# A minibinder against the helical face of a peptidase M1 domain

The surface covered by the binder lay near the N-terminus of a peptidase M1 membrane alanine aminopeptidase domain-containing protein from Eubacteriales. It comprised a short helix, a loop bearing a tryptophan, and a longer helix on which aliphatic side chains alternated with charged and polar ones. The binder had 74 residues and three helices.

Target sequence: MGIEKIIELEWCDKDTMYALISHEIGHIWHMSAGGRFHCRKTQKEKAVFQLYSEGVAMWCEQKLCGDDGFYHGHKKDWLVWCKENIMGIKHEYFRRVQNNISVQDFFGDWCNYKGYSDVGYYLGCRFVRFLLSKYDLYQMVSLNNDILFDEFILFQKSSLRQPKALNTFFISFFVIGC

Starting binder sequence: MFDFDFNEDKIKSPKKLLKLLIKYFEKEAKKNDDDDDDEKIIKAFKILLEMIDGTPDDEVEKYIYKLAKKLAKN

Computed backbone of the complex, before any changes:
């Protein structure tokens, strides 16, 4: 694809664009803050880490966008479905992890779970909020694979939790420190 | 900041792609009245470029190219 084709592409709306950029800021911040992106992982550890890393990035995206219910601009019926089906989503993700089944239906541009794309970003953000009920932000972004796996086991068994209060350091570092 | 070059070889790195996107959206911002949204987007791209500058990483490359594809999907 040449440069002229890139410039001529149809771009998504500006609110969605800001949210998507903010998501990648979250990934790179997580990587620099001590996230274990490069450590060797088993297939099960990779699946749990994918949920966690996309959850951290999604959480960051929500903080930068100022909306704790925002998920890449997905419409209200998508969010309603995710909320109504959270226990089934948890169970299926756990089942796939335990049986070394691909979790890519939960992530990706042309993949879906039960007709809904990006469900893994919802589940991942819920997992990160579960972790933030137990760990402060800097602890949470540097958890090792053994702890992450144990916490995922507890998460898939748990009831839903209310979001924790925003960590002001993250906002200060990325929003004000520019 | 290094000036953007439209040569195709210049978009084969995440830094060059971000510089291209920044220059493109700066140009588009001059054409329309939606300045606050455009400025926010440009600032976010510049933060992202600053974060990757001196941190070469295969995962960073994946995130930047994935981002570019998503931005163009509508």
């Amino acid at each position: 694809m040449g440069i002229e084709k890139i410039i001529e592409l149809e771009w998504c709306d500006k609110d969605t664009m800001y949210a998507l950029i903010s998501h990648e800021i979250g990934h790179i911040w997580h990587m620099s803050a001590g996230g274990r992106f490069h450590c060797r992982k088993t297939q099960k550890e990779k699946a749990v880490f994918q949920l966690y890393s996309e959850g951290v990035a999604m959480w960051c995206e929500q903080k930068l966008c100022g909306d704790d219910g925002f998920y890449h601009g997905h419409k209200k019926d998508w969010l309603v479905w995710c909320k109504e089906n959270i226990m089934g989503i948890k169970h299926e993700y756990f089942r796939r992890v335990q049986n070394n089944i691909s979790v890519q239906d939960f992530f990706g541009d042309w993949c879906n779970y039960k007709g809904y794309s990006d469900v893994g970003y919802y589940l991942g953000c819920r997992f990160v909020r579960f972790l933030l009920s137990k760990y402060d932000l800097y602890q949470m972004v540097s958890l090792n694979n053994d702890i992450l796996f144990d916490e995922f086991i507890l998460f898939q068994k748990s009831s839903l939790r209310q979001p924790k209060a925003l960590n002001t350091f993250f906002i200060s570092f990325f929003v004000i420190g520019c | 900041m290094f000036d953007f070059d439209f040569n195709e070889d210049k978009i084969k790195s995440p830094k060059k792609l971000l510089k291209l996107l920044i220059k493109y959206f700066e140009k588009e911002a001059k054409k329309n009245d939606d300045d606050d949204d455009d400025e926010k987007i440009i600032k976010a791209f510049k933060i992202l470029l600053e974060m990757i500058d001196g941190t070469p990483d295969d995962e960073v490359e994946k995130y930047i190219y994935k981002l570019a594809k998503k931005l163009a999907k509508n």

Every structure and effect on binding described here came from computational prediction, and is best read as a plausible estimate that no experiment has checked. Each design added one or two swaps to the incumbent, the best design up to that point, and was compared with it.

## Helices 2 and 3 along the long target helix

The swap L67->R, in binder helix 3, was expected to reduce affinity sharply. The leucine had rested against target L20, I21 and E24, and with arginine no reliable complex was predicted. Although E24 offered a possible charge partner, the site was largely hydrophobic and probably could not accommodate a charged group.

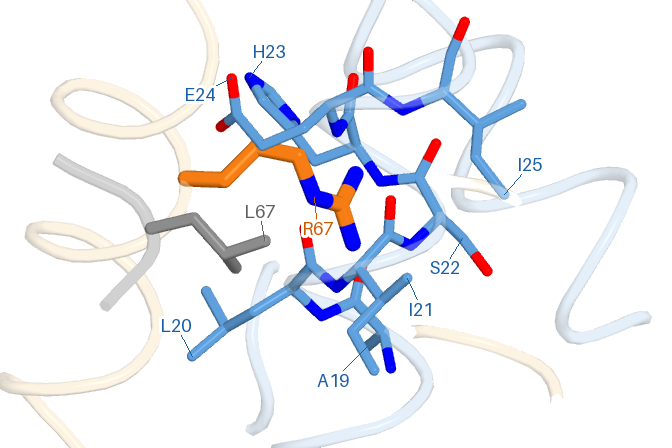
L67->R beside target L20, I21 and E24, with the old side chain in gray, the new one in orange and target residues in blue. Only one of the repeated predictions is pictured each time, with dashes for its possible hydrogen bonds; the text follows the consensus of the predictions, so the two can differ.

F45->E, in helix 2, was also expected to lower affinity greatly. The phenylalanine had covered target I21, whereas the glutamate design had no dependable placement on the target. A carboxylate is costly to remove from water, and an isoleucine offers it nothing in return.

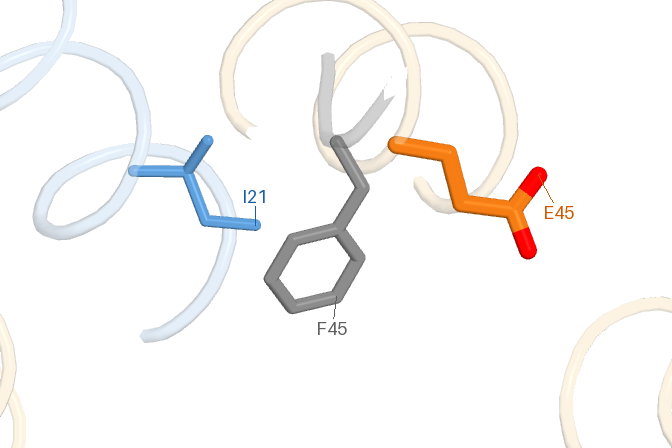
F45->E next to target I21.

The next design paired D37->E with M51->V, both in helix 2, and a large loss of affinity was expected. Binder D37 had lain against target K14, close to the like charge of D15, while binder M51 had reached target I25, I28 and W29. The new binding mode was uncertain. Valine is short and a weak helix former, and glutamate retains the negative charge, but neither swap was tested alone.

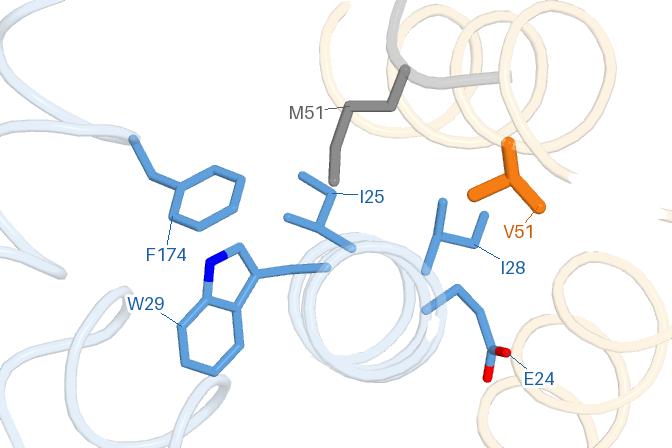
M51->V among target I25, I28 and W29.

Combining F45->L with A72->S was expected to weaken binding considerably. Binder F45 had contacted target I21, and binder A72, near the end of helix 3, had contacted target W11. No convincing pose emerged. One swap shrank a hydrophobic side chain and the other put a hydroxyl beside an aromatic ring, and this design could not distinguish their effects.

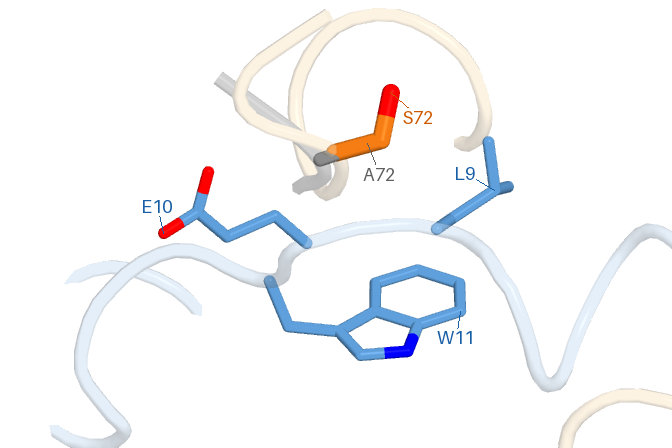
A72->S near target L9, E10 and W11.

With Y63->E in helix 3, expected affinity fell steeply. The tyrosine had spread across target E24, H27, M31 and F37, and its replacement left the complex poorly defined. Glutamate gave up that broad surface and probably brought a repelling charge close to target E24.

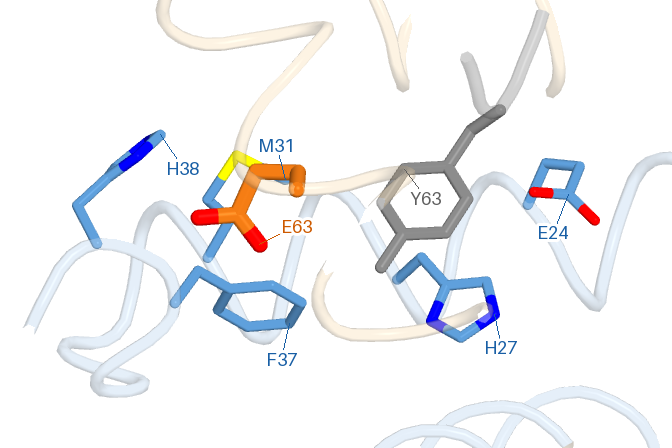
Y63->E with target E24, H27, M31 and F37.

F25->W in helix 1, together with Y63->R, was expected to enhance affinity. The tryptophan kept the phenylalanine's contacts with target W11 and M17. The arginine gave up target M31 and F37, but formed a salt bridge with E24 and both hydrogen-bonded to and lay against H27. Elsewhere, binder L71 gained target I21, and binder E59 lost target H38. Charge complementarity at E24 was a plausible explanation, though the swaps arrived together. This design became the incumbent, and both were carried forward.

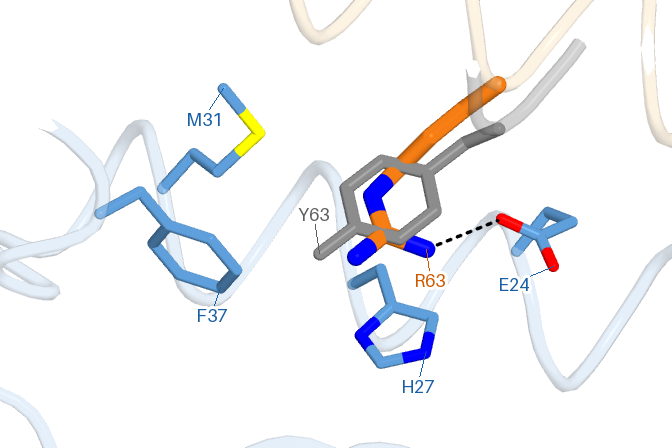
Y63->R facing target E24, H27, M31 and F37.

M51->L was expected to bring a further gain in affinity. Leucine kept the methionine's contacts with target I25 and W29 but no longer reached I28, which binder I64 now touched. Leucine favors helices and is less flexible than methionine, so it may have filled the site at lower entropic cost and let its neighbors settle. The swap was retained in the new incumbent.

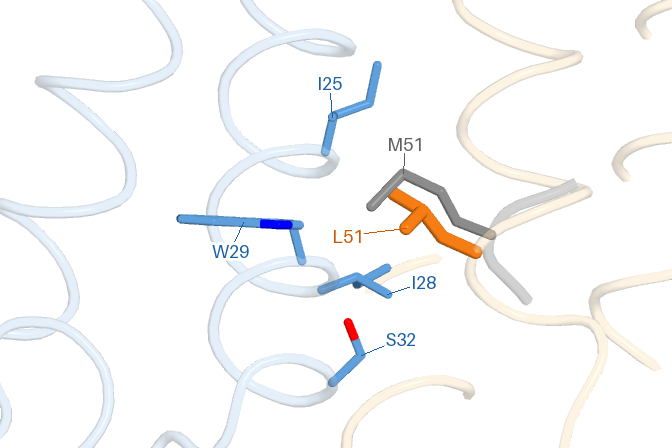
M51->L beside target I25, I28, W29 and S32.

## The binder's N-terminus and the patch around target I28

F2->I, in the binder's N-terminal loop, was expected to leave affinity about the same. Either side chain only grazed target L9, so there was apparently little to gain or lose. The incumbent was kept.

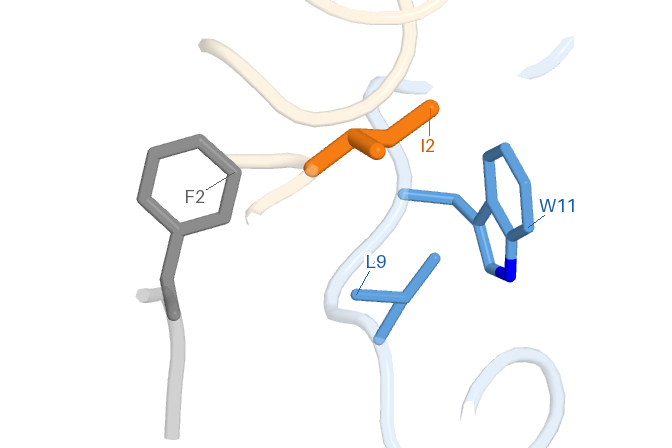
F2->I near target L9 and W11.

For I64->S in helix 3, the expectation was a marked reduction in affinity. The isoleucine had sat against target I28, and the serine design could not be docked with confidence. A small polar side chain probably left a gap in the hydrophobic interface, and may also have loosened the binder's own helix packing.

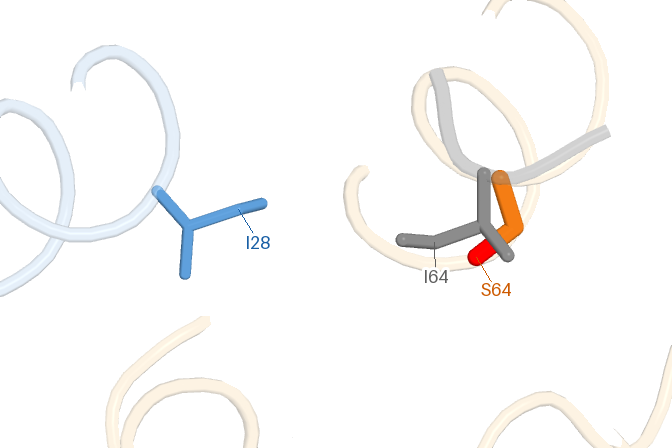
I64->S opposite target I28.

L51->Y was likewise expected to reduce affinity substantially. Leucine had fitted against target I25 and W29, whereas tyrosine yielded no trustworthy pose. Its rigid ring and hydroxyl were presumably too bulky or too polar for that space.

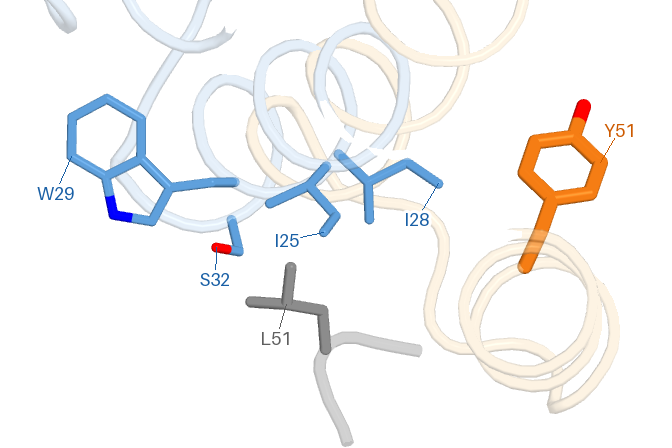
L51->Y among target I25, I28, W29 and S32.

A design carrying I47->A and L51->F, both in helix 2, was expected to bind far more weakly. Alanine scarcely reached target I25, which the isoleucine had covered. Phenylalanine kept target I25 and W29 and added I28, but the binder shifted, and its I52 and I64 both lost target I28. The ring may have displaced those neighbors, although the smaller side chain at position 47 could also have been responsible.

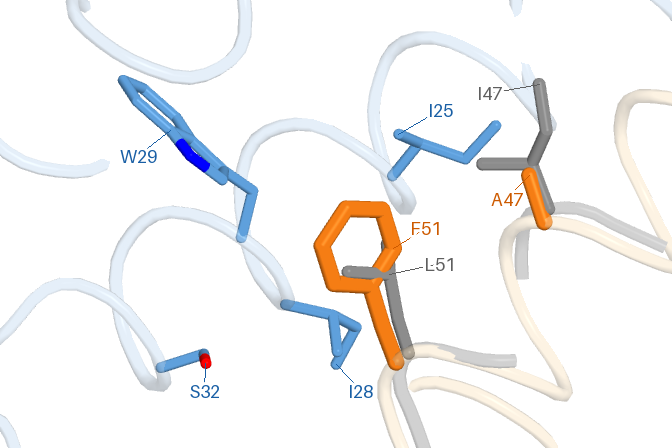
L51->F and I47->A with target I25, I28, W29 and S32.

D38->W with L51->W was expected to cut affinity severely. Binder D38, in helix 2, had formed a salt bridge with target K14, and binder L51 had met target I25 and W29. The prediction did not settle on a reliable complex. Loss of the charge pair and crowding at position 51 were both credible causes.

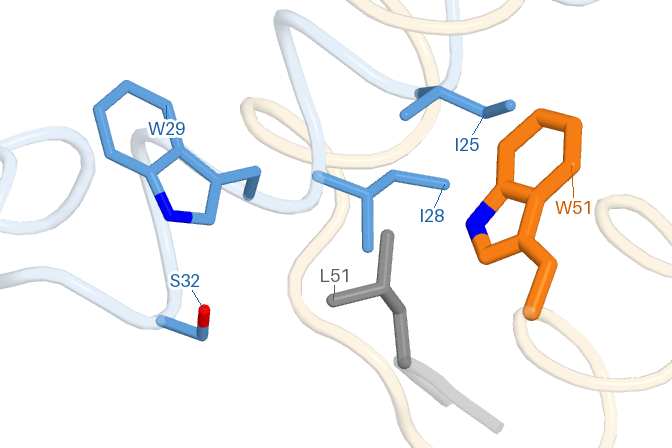
L51->W beside target I25, I28, W29 and S32.

## The target's N-terminal end and the central contacts

The swaps L20->Y in helix 1 and A44->F in helix 2 were together expected to reduce affinity greatly. Binder L20 had touched target I6, and binder A44 had sat against target Y18 and I21. The variant's position on the target was unresolved. An alanine at a helix contact often marks a close approach with no room for a ring, but the tyrosine may have contributed too.

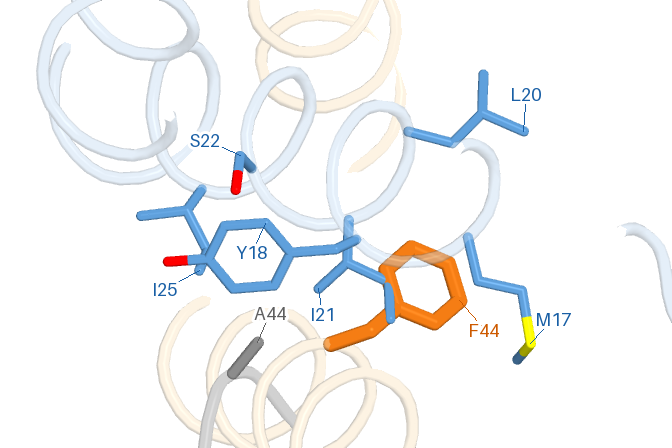
A44->F facing target M17, Y18, I21 and I25.

M1->R at the binder's N-terminus, combined with K70->I in helix 3, gave a much lower expected affinity. The methionine had made no lasting contact, whereas arginine lay on target W11. Isoleucine touched target L20, as the lysine had. The binder moved, however: its L48 gained target I28, its F4 lost target K5 and L9, and its Y24 lost target I6. The arginine may have disturbed packing around the target's loop, but its effect was not isolated.

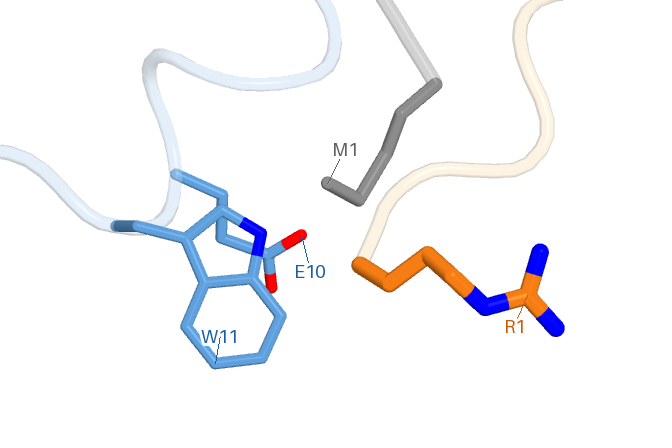
M1->R near target E10 and W11.

Little change in affinity was expected from L20->K with F45->L. Lysine gave up the leucine's contact with target I6, while the leucine at position 45 still covered target I21. Binder L48 gained target I28, binder F4 lost target K5, and binder Y24 lost target I6. Neither swap was carried forward. The tolerance of F45->L here suggested that its earlier showing owed something to A72->S or to the different background sequence.

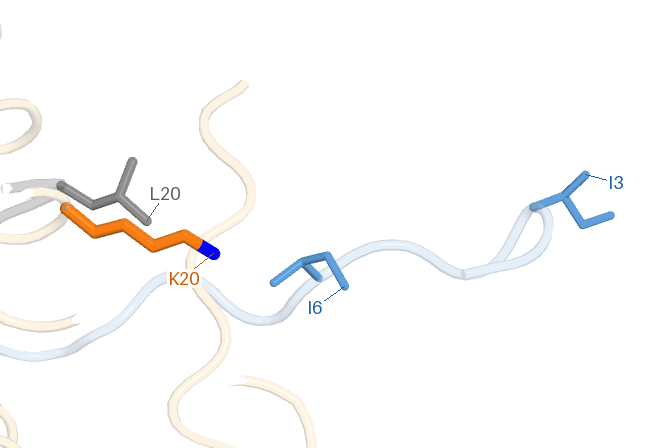
L20->K near target I3 and I6.

I11->N, in the loop before helix 1, was expected to be roughly neutral for affinity. Neither residue contacted the target consistently. A hydrogen bond appeared between binder N74 and target E10, and binder V60 lost target I28, changes that may have offset each other. The incumbent stayed in place.

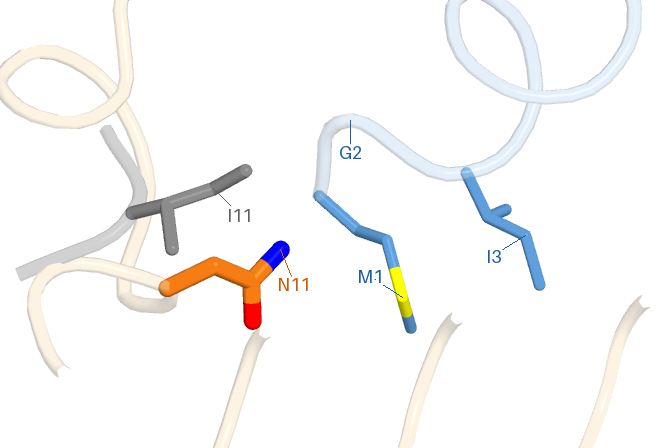
I11->N with target M1, G2 and I3.

K10->A, in the same loop, with L48->I in helix 2, was expected to weaken binding sharply. The lysine had no stable target contact, whereas the leucine had rested on target I25, and the variant produced no credible pose. Isoleucine branches closer to the backbone and may have fitted poorly between the helices, though an effect of K10->A on the binder's fold could not be excluded.

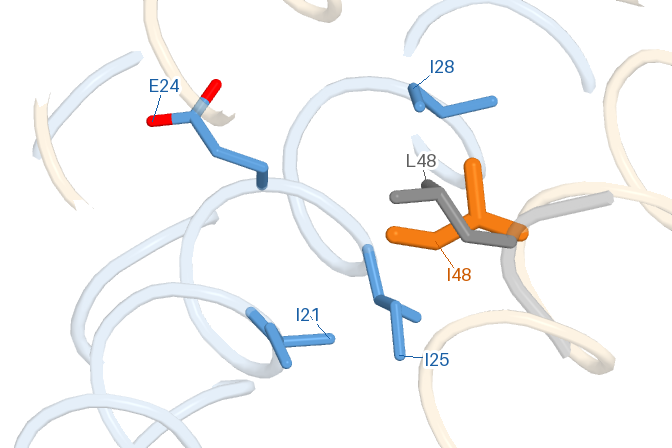
L48->I among target I21, E24, I25 and I28.

R63->Y, a return to the starting residue, was expected to reduce affinity by a wide margin. Tyrosine lay against target H27, M31 and F37, but the salt bridge to E24 and the hydrogen bond to H27 disappeared. Binder T55 gained target M31 and binder E59 regained target H38, while binder F4 lost target K5. Because W25 and L51 remained in the binder, this design isolated position 63 and suggested that arginine's polar interactions outweighed the ring's broader packing.

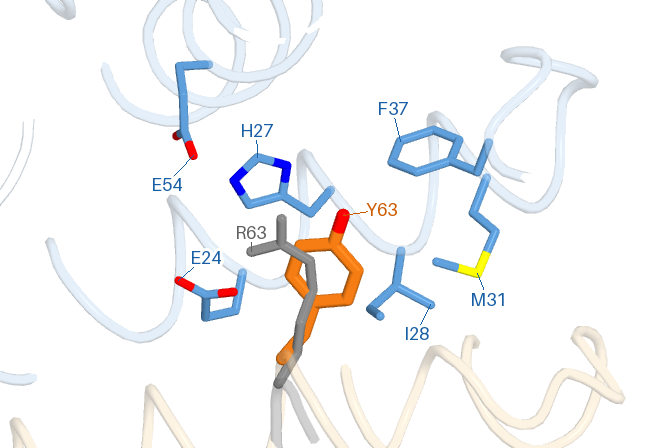
R63->Y with target E24, H27, M31 and F37.

## The resulting interface

The best design overall carried F25->W, M51->L and Y63->R. Its interface was predicted with confidence, and its expected affinity was far above that of the starting design.

Final binder sequence: MFDFDFNEDKIKSPKKLLKLLIKYWEKEAKKNDDDDDDEKIIKAFKILLELIDGTPDDEVEKRIYKLAKKLAKN

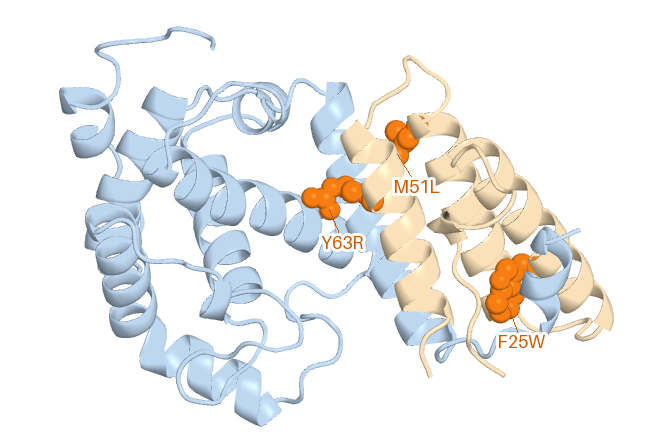
The whole final complex, with the target in pale blue, the binder in pale orange and the side chains that differ from the start as orange spheres.

The predictions favored a hydrophobic strip along target L20, I21, I25, I28 and W29. Binder L67, I64 and L51 had the clearest support, with leucine the preferred residue among those tried at 51. Position 45 appeared to need a nonpolar side chain, either phenylalanine or leucine. Paired swaps argued more tentatively for keeping binder A44 small and preserving I47 and L48. Binder Y24, W25, L71 and A72 surrounded target W11, although the value of tryptophan at 25 was never isolated.

Beside that strip, the predictions favored charge complementarity, above all binder R63 against target E24 and H27, and possibly binder D38 against target K14. Binder positions 2, 11 and 20 tolerated some change. The choices to avoid were charges at 45 or 67, serine at 64, glutamate or tyrosine at 63, and aromatic rings at 51.